# Sequence changes in a nanobody against a DUF6036 domain-containing protein

Target, a DUF6036 domain-containing protein from Actinomycetes: MRRSELEHAIRAATEIIRQDAVFIIGSQAILGSFTEDELPAEATRSEEVDIAPMQDDDAQSLATQLDAAIGEMSHFHETHGFYVQGVDLDQAVLPAGWEHRLVKVNNANTLGRTGLCLEPHDLCVAKLIACRAKDHLFVGALLEHGLVNREILAERLLTVSNDDVRRDRALSLVRSASQI

Starting nanobody (VHH), with each chain numbered sequentially from its first residue: QVQLQESGGGLVQAGGSLTLSCAVSGLIFILYTMGWFRQAPGKEREFVAAISWDGRSTYYTDSVKGRFTISRDNAKNTVFLQMNSLKPEDTAVYYCAAGLRASVREMQNPNAINYWGQGTQVTVSS

Predicted structure:
């Protein structure tokens, strides 16, 4: 995916749910901090933009509207070659202070609407907690290219509460001399 | 540095009107539910009003319903309190408050507030 496609996703999602802002939390949140030219191929390979509505009583309903209008296998996906997945932000396991580190995307291409992207280290923490094979490849590629710092990942992981088992597993992976 | 700077306070006769403003900097404004509290001499700080991040939900203490209106301008990072039909019992220092991702009802609890303004004096003469 490219930065312009992230901006398009923000524009489309905010229009559909009639809100001026959304969170961007999956792998393509990285495009808030880096352009595709700065990123390894593993970081931009996904066609999916994971978008969460702002905190709202209707967040699940809004996420479902995104899936219906611009989700996988939609006309939008067929036309543009990428798609949006509506997600529930409350299901993400994130480091303390992640809100203060969000990277804002708001410009003429977003029509003045705002995407709030996870900061690269907070994004990697979420992926290390999820611990899927694709998540390890994503985090490993960013570490290898010097785009995130192993010591910062460990510091952020120490602030994760209410999931000691997955946090401790992720810490072991980050602190190991072997491959993630 | 987070700053919440109130303005618009002053002296007004009973039945009059004032508009308070709070300019906010050093934070991502749309992450915050905004509110107003007030403190009369010798009393504890009390909740007045709150408004959600998008302005769609508001909540007021009973004594100000129908007289006060909270609003926000997300382009200017500013929250307002329009105060009409002012009474002597509205005399207080008014504080701007910011609660990270709080509901408008949660704003009633001072523990939900992350940042406070310095306050602006409102005096209503009879």
């Amino acid at each position: 995916m490219r930065r312009s496609e992230l901006e398009h996703a923000i524009r489309a999602a905010t229009e559909i749910i009639r809100q001026d802002a959304v969170f961007i939390i999956g792998s393509q949140a990285i495009l808030g901090s880096f352009t595709e030219d700065e990123l390894p191929a593993e970081a931009t390979r996904s066609e999916e933009v994971d978008i969460a509505p702002m905190q709202d009583d209707d967040a699940q309903s809004l996420a479902t509207q995104l899936d219906a209008a611009i989700g996988e296998m939609s006309h939008f996906h067929e036309t543009h070659g990428f798609y949006v997945q509506g997600v529930d932000l409350d299901q993400a396991v994130l480091p303390a202070g992640w809100e203060h580190r969000l990277v804002k995307v708001n410009n003429a291409n977003t029509l003045g609407r705002t995407g709030l992207c996870l900061e690269p280290h907070d994004l990697c923490v979420a992926k290390l907690i999820a611990c899927r094979a694709k998540d390890h490849l994503f985090v490993g590629a960013l570490l290898e290219h010097g785009l995130v710092n192993r010591e910062i990942l460990a510091e952020r992981l120490l602030t994760v509460s209410n999931d000691d088992v997955r946090r401790d597993r992720a810490l072991s992976l980050v602190r190991s001399a072997s491959q993630i | 540095q987070v700053q919440l700077q109130e303005s618009g306070g002053g002296l007004v006769q009973a039945g009059g009107s004032l508009t308070l403003s709070c300019a906010v900097s050093g934070l991502i404004f749309i992450l915050y539910t905004m509110g107003w509290f007030r403190q009369a001499p010798g009393k504890e700080r009390e909740f007045v009003a709150a408004i959600s991040w998008d302005g769609r939900s508001t909540y007021y203490t009973d004594s100000v319903k129908g007289r006060f209106t909270i609003s926000r301008d997300n382009a200017k990072n500013t929250v307002f309190l329009q105060m009409n039909s002012l009474k002597p019992e509205d005399t207080a220092v008014y504080y701007c408050a910011a609660g990270l991702r709080a509901s408008v009802r949660e704003m009633q609890n001072p523990n939900a507030i992350n940042y406070w303004g310095q306050g602006t004096q409102v005096t209503v003469s009879s």

Both the structures of the complexes and the binding outcomes described here were computed by models; none was measured.

1. L100W/R101I replaced two neighbouring residues in CDR3 of the starting design, the first incumbent. The candidate showed a large predicted loss of affinity. In the incumbent, binder L100 lay against target E99, and binder R101 formed a salt bridge with target D90. With both changes in place, the model found no reliable placement for the nanobody on the target. Isoleucine has no charge with which to answer D90, which probably contributed, although the tryptophan beside it was not tested separately here. The starting design was kept.

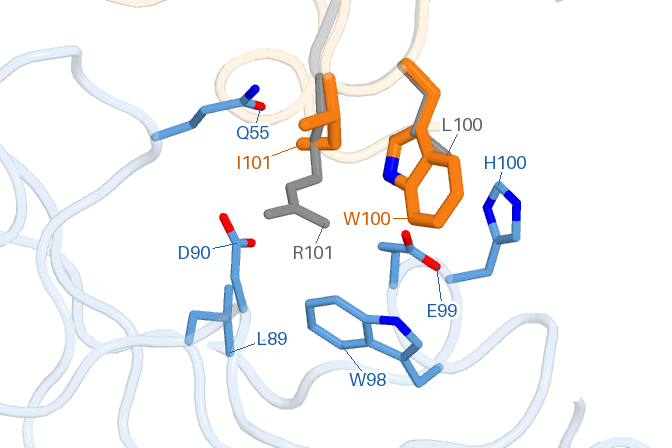
Close-up of L100W/R101I laid onto the earlier design's pose, with the old side chains in gray, the new ones in orange and target residues including D90, W98 and E99 in blue. Dashes in these pictures mark polar contacts in a single prediction; only those that persist from model to model count as bonds in the text.

2. I28D/R101Y paired a change in CDR1 with one in CDR3. Predicted affinity decreased sharply. Binder I28 had only grazed target E99, L102 and L116, while R101 held its salt bridge with D90. Again, no trustworthy pose emerged for the variant. Tyrosine is polar and aromatic but cannot replace the positive charge of arginine, and the new aspartate put a negative charge close to target E99. Either effect, or both, may underlie the result. Neither change was carried forward.

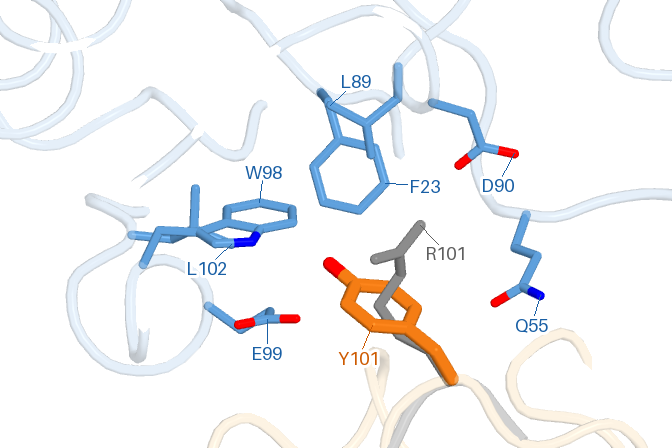
Close-up of I28D/R101Y at R101Y, laid onto the earlier design's pose, with target residues including F23, L89, D90 and W98.

3. W53V/R101L combined a change in CDR2 with another at the CDR3 arginine. The modelled interface deteriorated severely. Binder W53 had rested against target Q19, A21 and M54, a broad aromatic contact next to the CDR1 site, and R101 had paired with D90. The variant could not be placed with confidence. Valine offers much less surface than tryptophan, and leucine carries no charge, so both substitutions plausibly cost something; their shares cannot be separated. The incumbent was still the starting design.

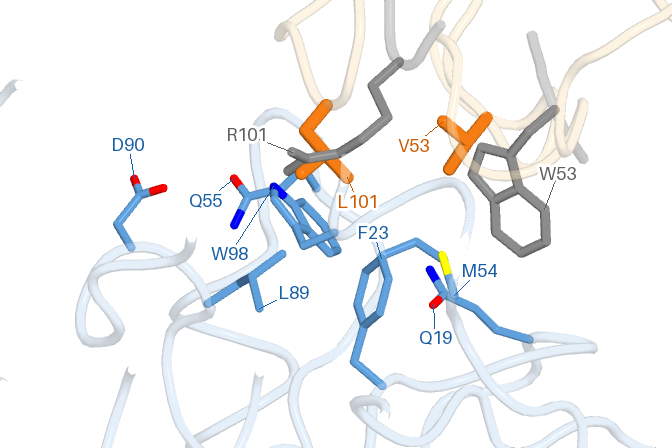
Close-up of W53V/R101L with target residues including Q19, M54 and D90.

4. L31V/E106K shortened a CDR1 side chain and reversed a charge in CDR3. The candidate showed a clear predicted gain and became the incumbent, so both changes were carried forward. Binder L31 had touched target F23, E99, L102 and L116; V31 kept F23 and picked up M54 instead. Residue 106 made no lasting contact with the target as either glutamate or lysine. Elsewhere, R101 came to rest on F23, while I30 lost T114. A positive charge at 106 may suit the acidic surface around target D56 and D57, but the contacts do not settle which change was responsible.

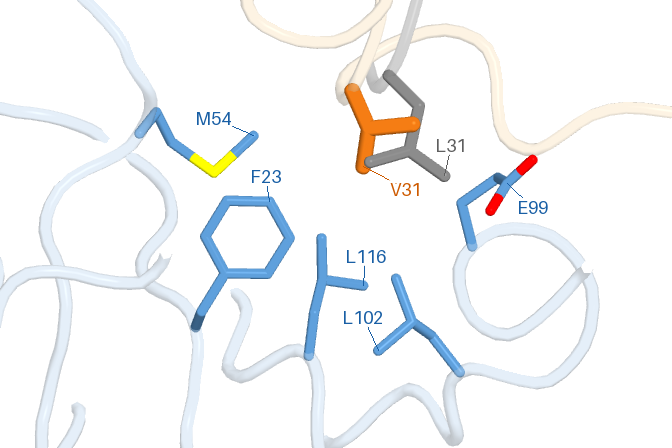
Close-up of L31V with target residues F23, M54, E99, L102 and L116.

5. I28L/Y32N altered two positions in CDR1. Binding was predicted to diminish greatly. The change at 28 left its main contact intact, since isoleucine and leucine both lay against target L102. At 32, the tyrosine had brushed target E99 and H100, and the asparagine reached neither in any lasting way. I30 also lost its contact with L116. The loss of an aromatic ring beside H100 is a possible reason, though the pair was not separated. The incumbent kept I28 and Y32.

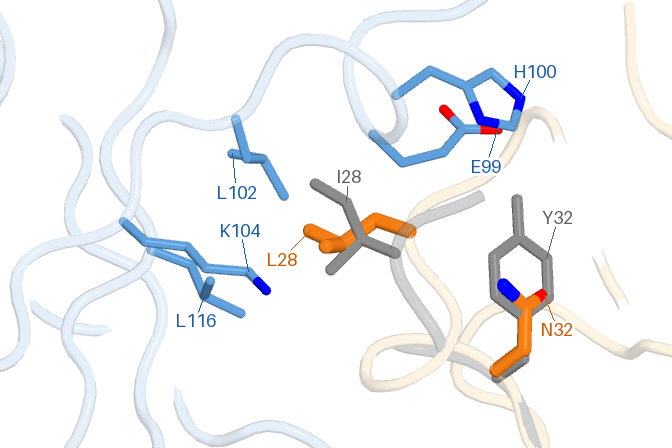
Close-up of I28L/Y32N with target residues including E99, H100 and L102.

6. L27T/L100W exchanged a CDR1 leucine for a polar residue and enlarged the CDR3 leucine. The outcome was a plain predicted loss. On paper, the contacts had grown: T27 hydrogen-bonded to target H100, which L27 had only skimmed, and W100 covered F23, L89, W98 and E99 where L100 had touched E99 alone. V2 also reached H100, and R101 hydrogen-bonded to the backbone of P53, while I28 exchanged L102 for K104. These contacts do not explain the decline; they show only that more contact need not mean better predicted binding. Both changes were dropped.

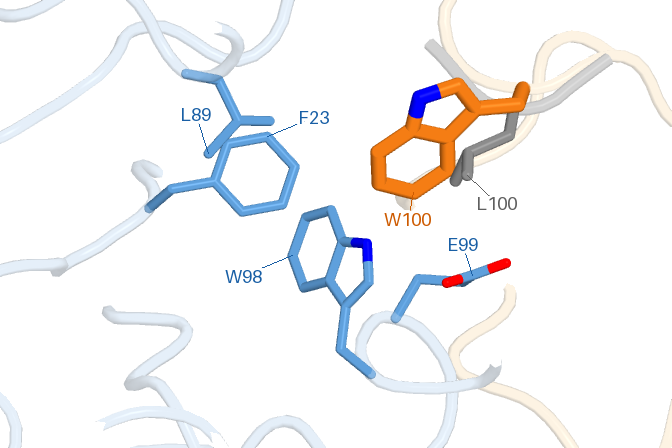
Close-up of L100W with target residues F23, L89, W98 and E99.

7. V31L/P110E restored the original CDR1 leucine and placed an acidic residue in CDR3. Predicted affinity fell heavily. Compared with V31, which touched target F23 and M54, L31 regained E99 and L102 and kept F23, but gave up M54. Position 110 had no lasting target contact before or after the change. Since the leucine did not lack partners, the contacts leave the size of the loss unexplained. The added negative charge may have been unfavourable near an acidic surface, but no variant tested it alone. V31 and P110 stayed.

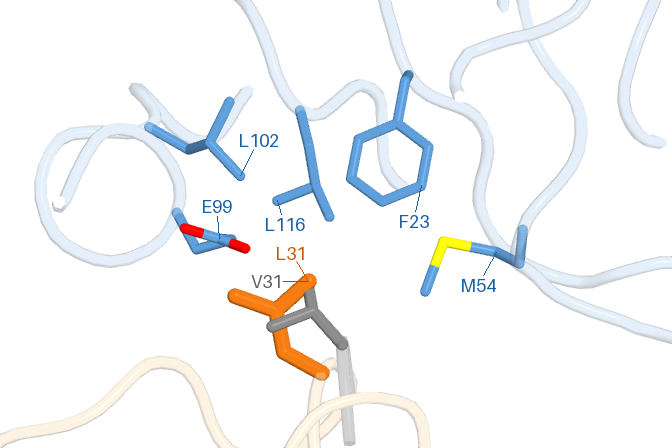
Close-up of V31L with target residues F23, M54, E99, L102 and L116.

8. V31I/A102L enlarged one hydrophobic side chain in CDR1 and another in CDR3. The predicted affinity was essentially unchanged. I31 retained the contacts of V31 with target F23 and M54 and added E99 and L102. Binder A102 had just reached target Q55, whereas the backbone of L102 hydrogen-bonded to it. Isoleucine is close to valine in shape and polarity, which probably explains why position 31 tolerated it. With no predicted advantage, the candidate did not replace the incumbent.

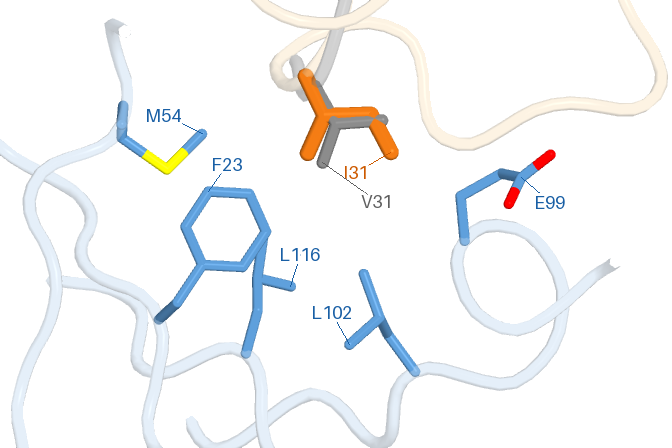
Close-up of V31I with target residues F23, M54, E99, L102 and L116.

9. S103G/Y115F removed a hydroxyl group from each of two CDR3 residues. The candidate suffered a large predicted loss. Binder Y115 had both hydrogen-bonded to and stacked its bulk on target H100; F115 preserved only the second of these. S103 had brushed target D57, and glycine left that contact empty. Y32 moved into a hydrogen bond and close contact with H100, yet this did not rescue the prediction. The lost polar group at 115 is a likely contributor, with some doubt because S103 changed too. The incumbent was unaltered.

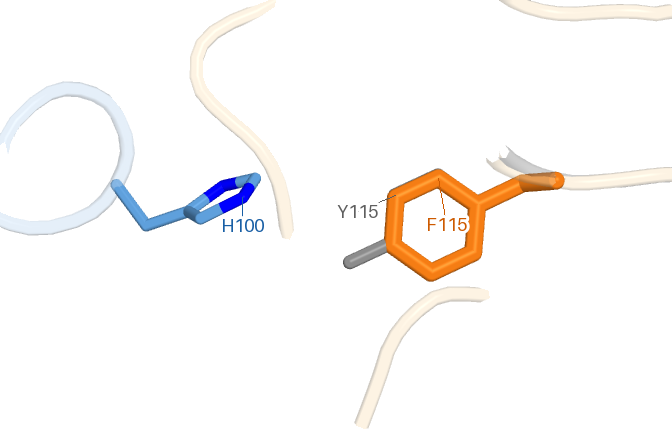
Close-up of Y115F, with the old binder laid onto the new pose, beside target H100.

10. A102L/V104P changed two CDR3 positions near target Q55. The modelled interface improved clearly, and both substitutions entered the incumbent. Their own contacts were slight: L102 skirted Q55 and D56, and P104 came just within reach of Q55. The larger differences were at their neighbours. The side chain of R101 hydrogen-bonded to the backbone of P53, its backbone paired with that of D56, and K106 formed a salt bridge with D56. A better-supported CDR3 may account for the gain, but how much came from leucine and how much from proline is unknown.

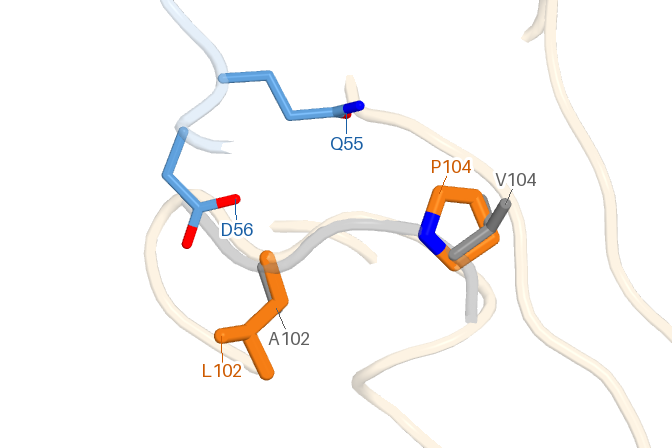
Close-up of A102L/V104P with target residues Q55 and D56.

11. Q108E/A112L modified two CDR3 residues, one towards negative charge and the other towards greater hydrophobic bulk. The prediction barely moved. Neither position had a lasting target contact before the change, and neither gained one. Their distance from the target probably explains the neutral result. The incumbent retained Q108 and A112.

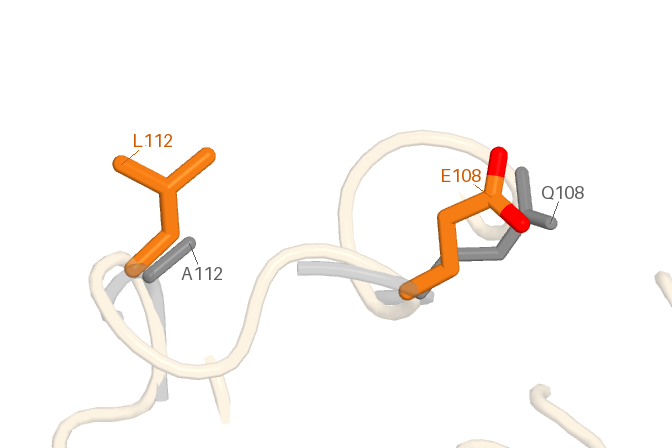
Close-up of Q108E/A112L, with no target residue near enough to be drawn.

12. L100G/Y115W stripped the side chain from one CDR3 contact and enlarged another. Predicted affinity dropped steeply. G100 no longer held target E99, and W115 lost both the hydrogen bond and the close contact that Y115 had made with H100. The damage spread: R101 lost its hydrogen bonds with P53 and D56, and I30 came away from M54, although V31 gained E99. Glycine offers no hydrophobic side chain, and this probably mattered, but the loss is shared with position 115. Neither substitution was adopted.

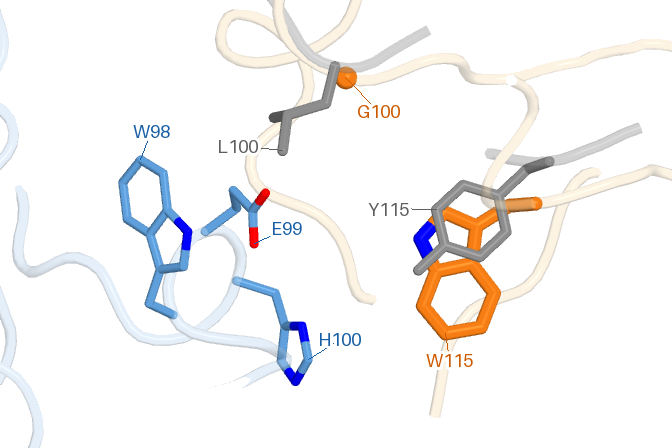
Close-up of L100G/Y115W with target residues W98, E99 and H100.

13. T33A/N111D trimmed a polar CDR1 residue and introduced an acidic one late in CDR3. The candidate was predicted to boost binding, by a clear margin, and its two changes joined the incumbent. Binder T33 had only skimmed target Q55, and A33 made no lasting contact; position 111 touched nothing on the target in either form. S103 gained a hydrogen bond to D57, while W53 lost its contact with Q55. These small rearrangements give no firm reason for the gain, nor do they show which change produced it.

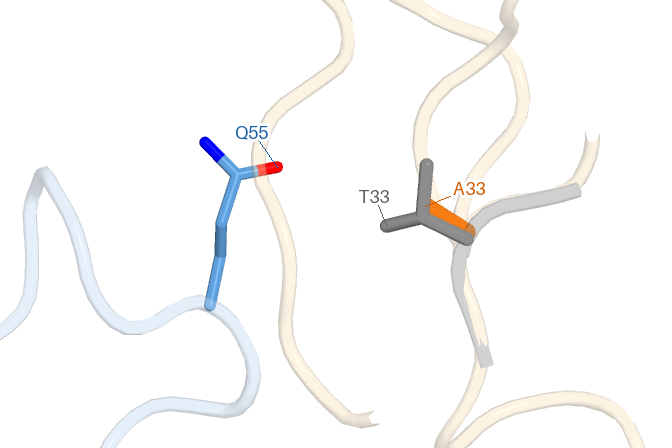
Close-up of T33A with target residue Q55.

14. Y32L/D54S replaced a CDR1 aromatic residue and a CDR2 acid. The modelled interface deteriorated markedly. Binder Y32 had lain at the edge of target E99 and H100, and D54 had come near Q19; neither replacement kept a lasting contact. R101 lost its hydrogen bonds to the backbones of P53 and M54, and V31 lost M54, despite new contacts from L27 to H100 and from R101 to W98. Leucine lacks tyrosine's aromatic ring and hydroxyl, which may be why it served poorly beside H100. Y32 and D54 were retained.

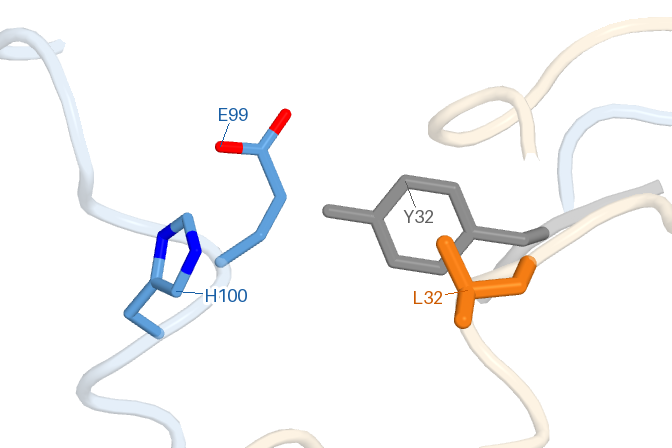
Close-up of Y32L with target residues E99 and H100.

15. V31I/K106R tried a close relative of the existing residue at each of two positions. Predicted affinity held steady. I31 kept target F23 and M54 and added E99, while R106 preserved both the salt bridge and the close contact that K106 had with D57. Keeping the positive charge at 106 probably explains why that exchange was tolerated. The incumbent continued with V31 and K106.

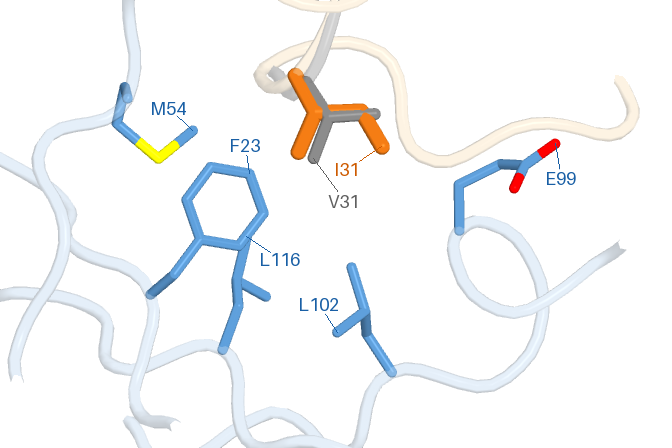
Close-up of V31I with target residues F23, M54, E99, L102 and L116.

16. G26R/L100M added a charged side chain at the start of CDR1 and swapped one flexible hydrophobic residue for another in CDR3. No meaningful predicted difference resulted. M100 rested on target W98 and E99 just as L100 had, and residue 26 merely skimmed H100 in both forms. V31 lost its contact with M54. The similar size and polarity of leucine and methionine fit the neutral outcome. The incumbent was not replaced.

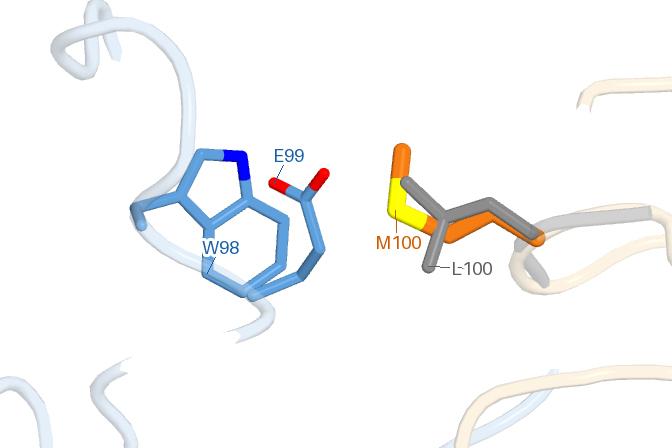
Close-up of L100M with target residues W98 and E99.

The best design overall was therefore the candidate from paragraph 13, which carries L31V, T33A, A102L, V104P, E106K and N111D. Its predicted affinity was far better than that of the starting nanobody, and its modelled pose was confident.

Final nanobody: QVQLQESGGGLVQAGGSLTLSCAVSGLIFIVYAMGWFRQAPGKEREFVAAISWDGRSTYYTDSVKGRFTISRDNAKNTVFLQMNSLKPEDTAVYYCAAGLRLSPRKMQNPDAINYWGQGTQVTVSS

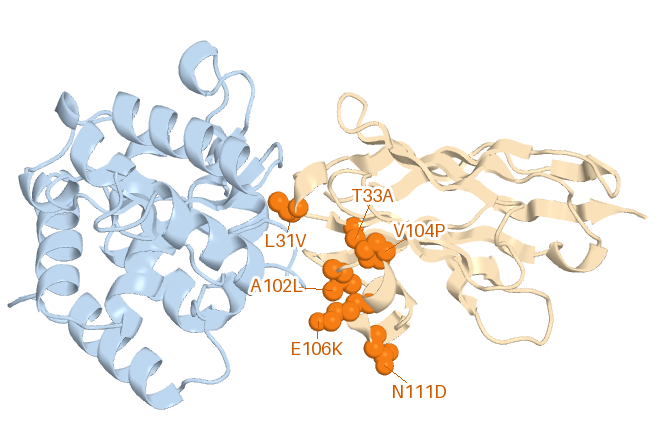
The whole final complex, with the target in pale blue, the binder in pale orange and the side chains that differ from the start shown as orange spheres.

## What this target wants from a binder

The predictions favor a positively charged CDR3 set against an acidic patch, flanked by hydrophobic contacts from CDR1 and CDR2. Arginine at 101 appears central: in the final model it pairs with target D90, rests on F23, L89 and D56, and hydrogen-bonds to the backbones of P53 and M54. Every candidate that replaced it, with isoleucine, tyrosine or leucine, was predicted to be far worse, though each carried a second change. At 106, lysine and arginine both pair with D57, and the predictions favor a positive charge there over an uncertain return to glutamate.

Position 100 seems to want a flexible, mid-sized hydrophobic residue against W98 and E99. Leucine and methionine were predicted to be equivalent, while candidates with tryptophan or glycine fared worse, always alongside another change. At 31, valine and isoleucine performed alike beside F23 and M54; leucine is doubtful, having been reintroduced only together with P110E.

Around target H100, the predictions favor tyrosine at both 32 and 115. Asparagine or leucine at 32, and phenylalanine or tryptophan at 115, all appeared in much weaker candidates, again in company. Serine at 103, which hydrogen-bonds to D57, is worth keeping, although its replacement by glycine was never isolated.

Hydrophobic I28 and I30 and the broad aromatic W53 cover L102, L116, M54, Q19 and A21, and R56 hydrogen-bonds to the backbone of R18. I30 and R56 were never varied, so their importance is inferred from contacts alone. Aspartate at 28 and valine at 53 were seen only beside the loss of R101, so the case against them is suggestive.

The predictions therefore advise against removing positive charge that faces D56, D57 and D90, and against judging a change by the amount of contact it adds. The gains that came with A102L/V104P and T33A/N111D are best treated as paired results, since neither pair was taken apart.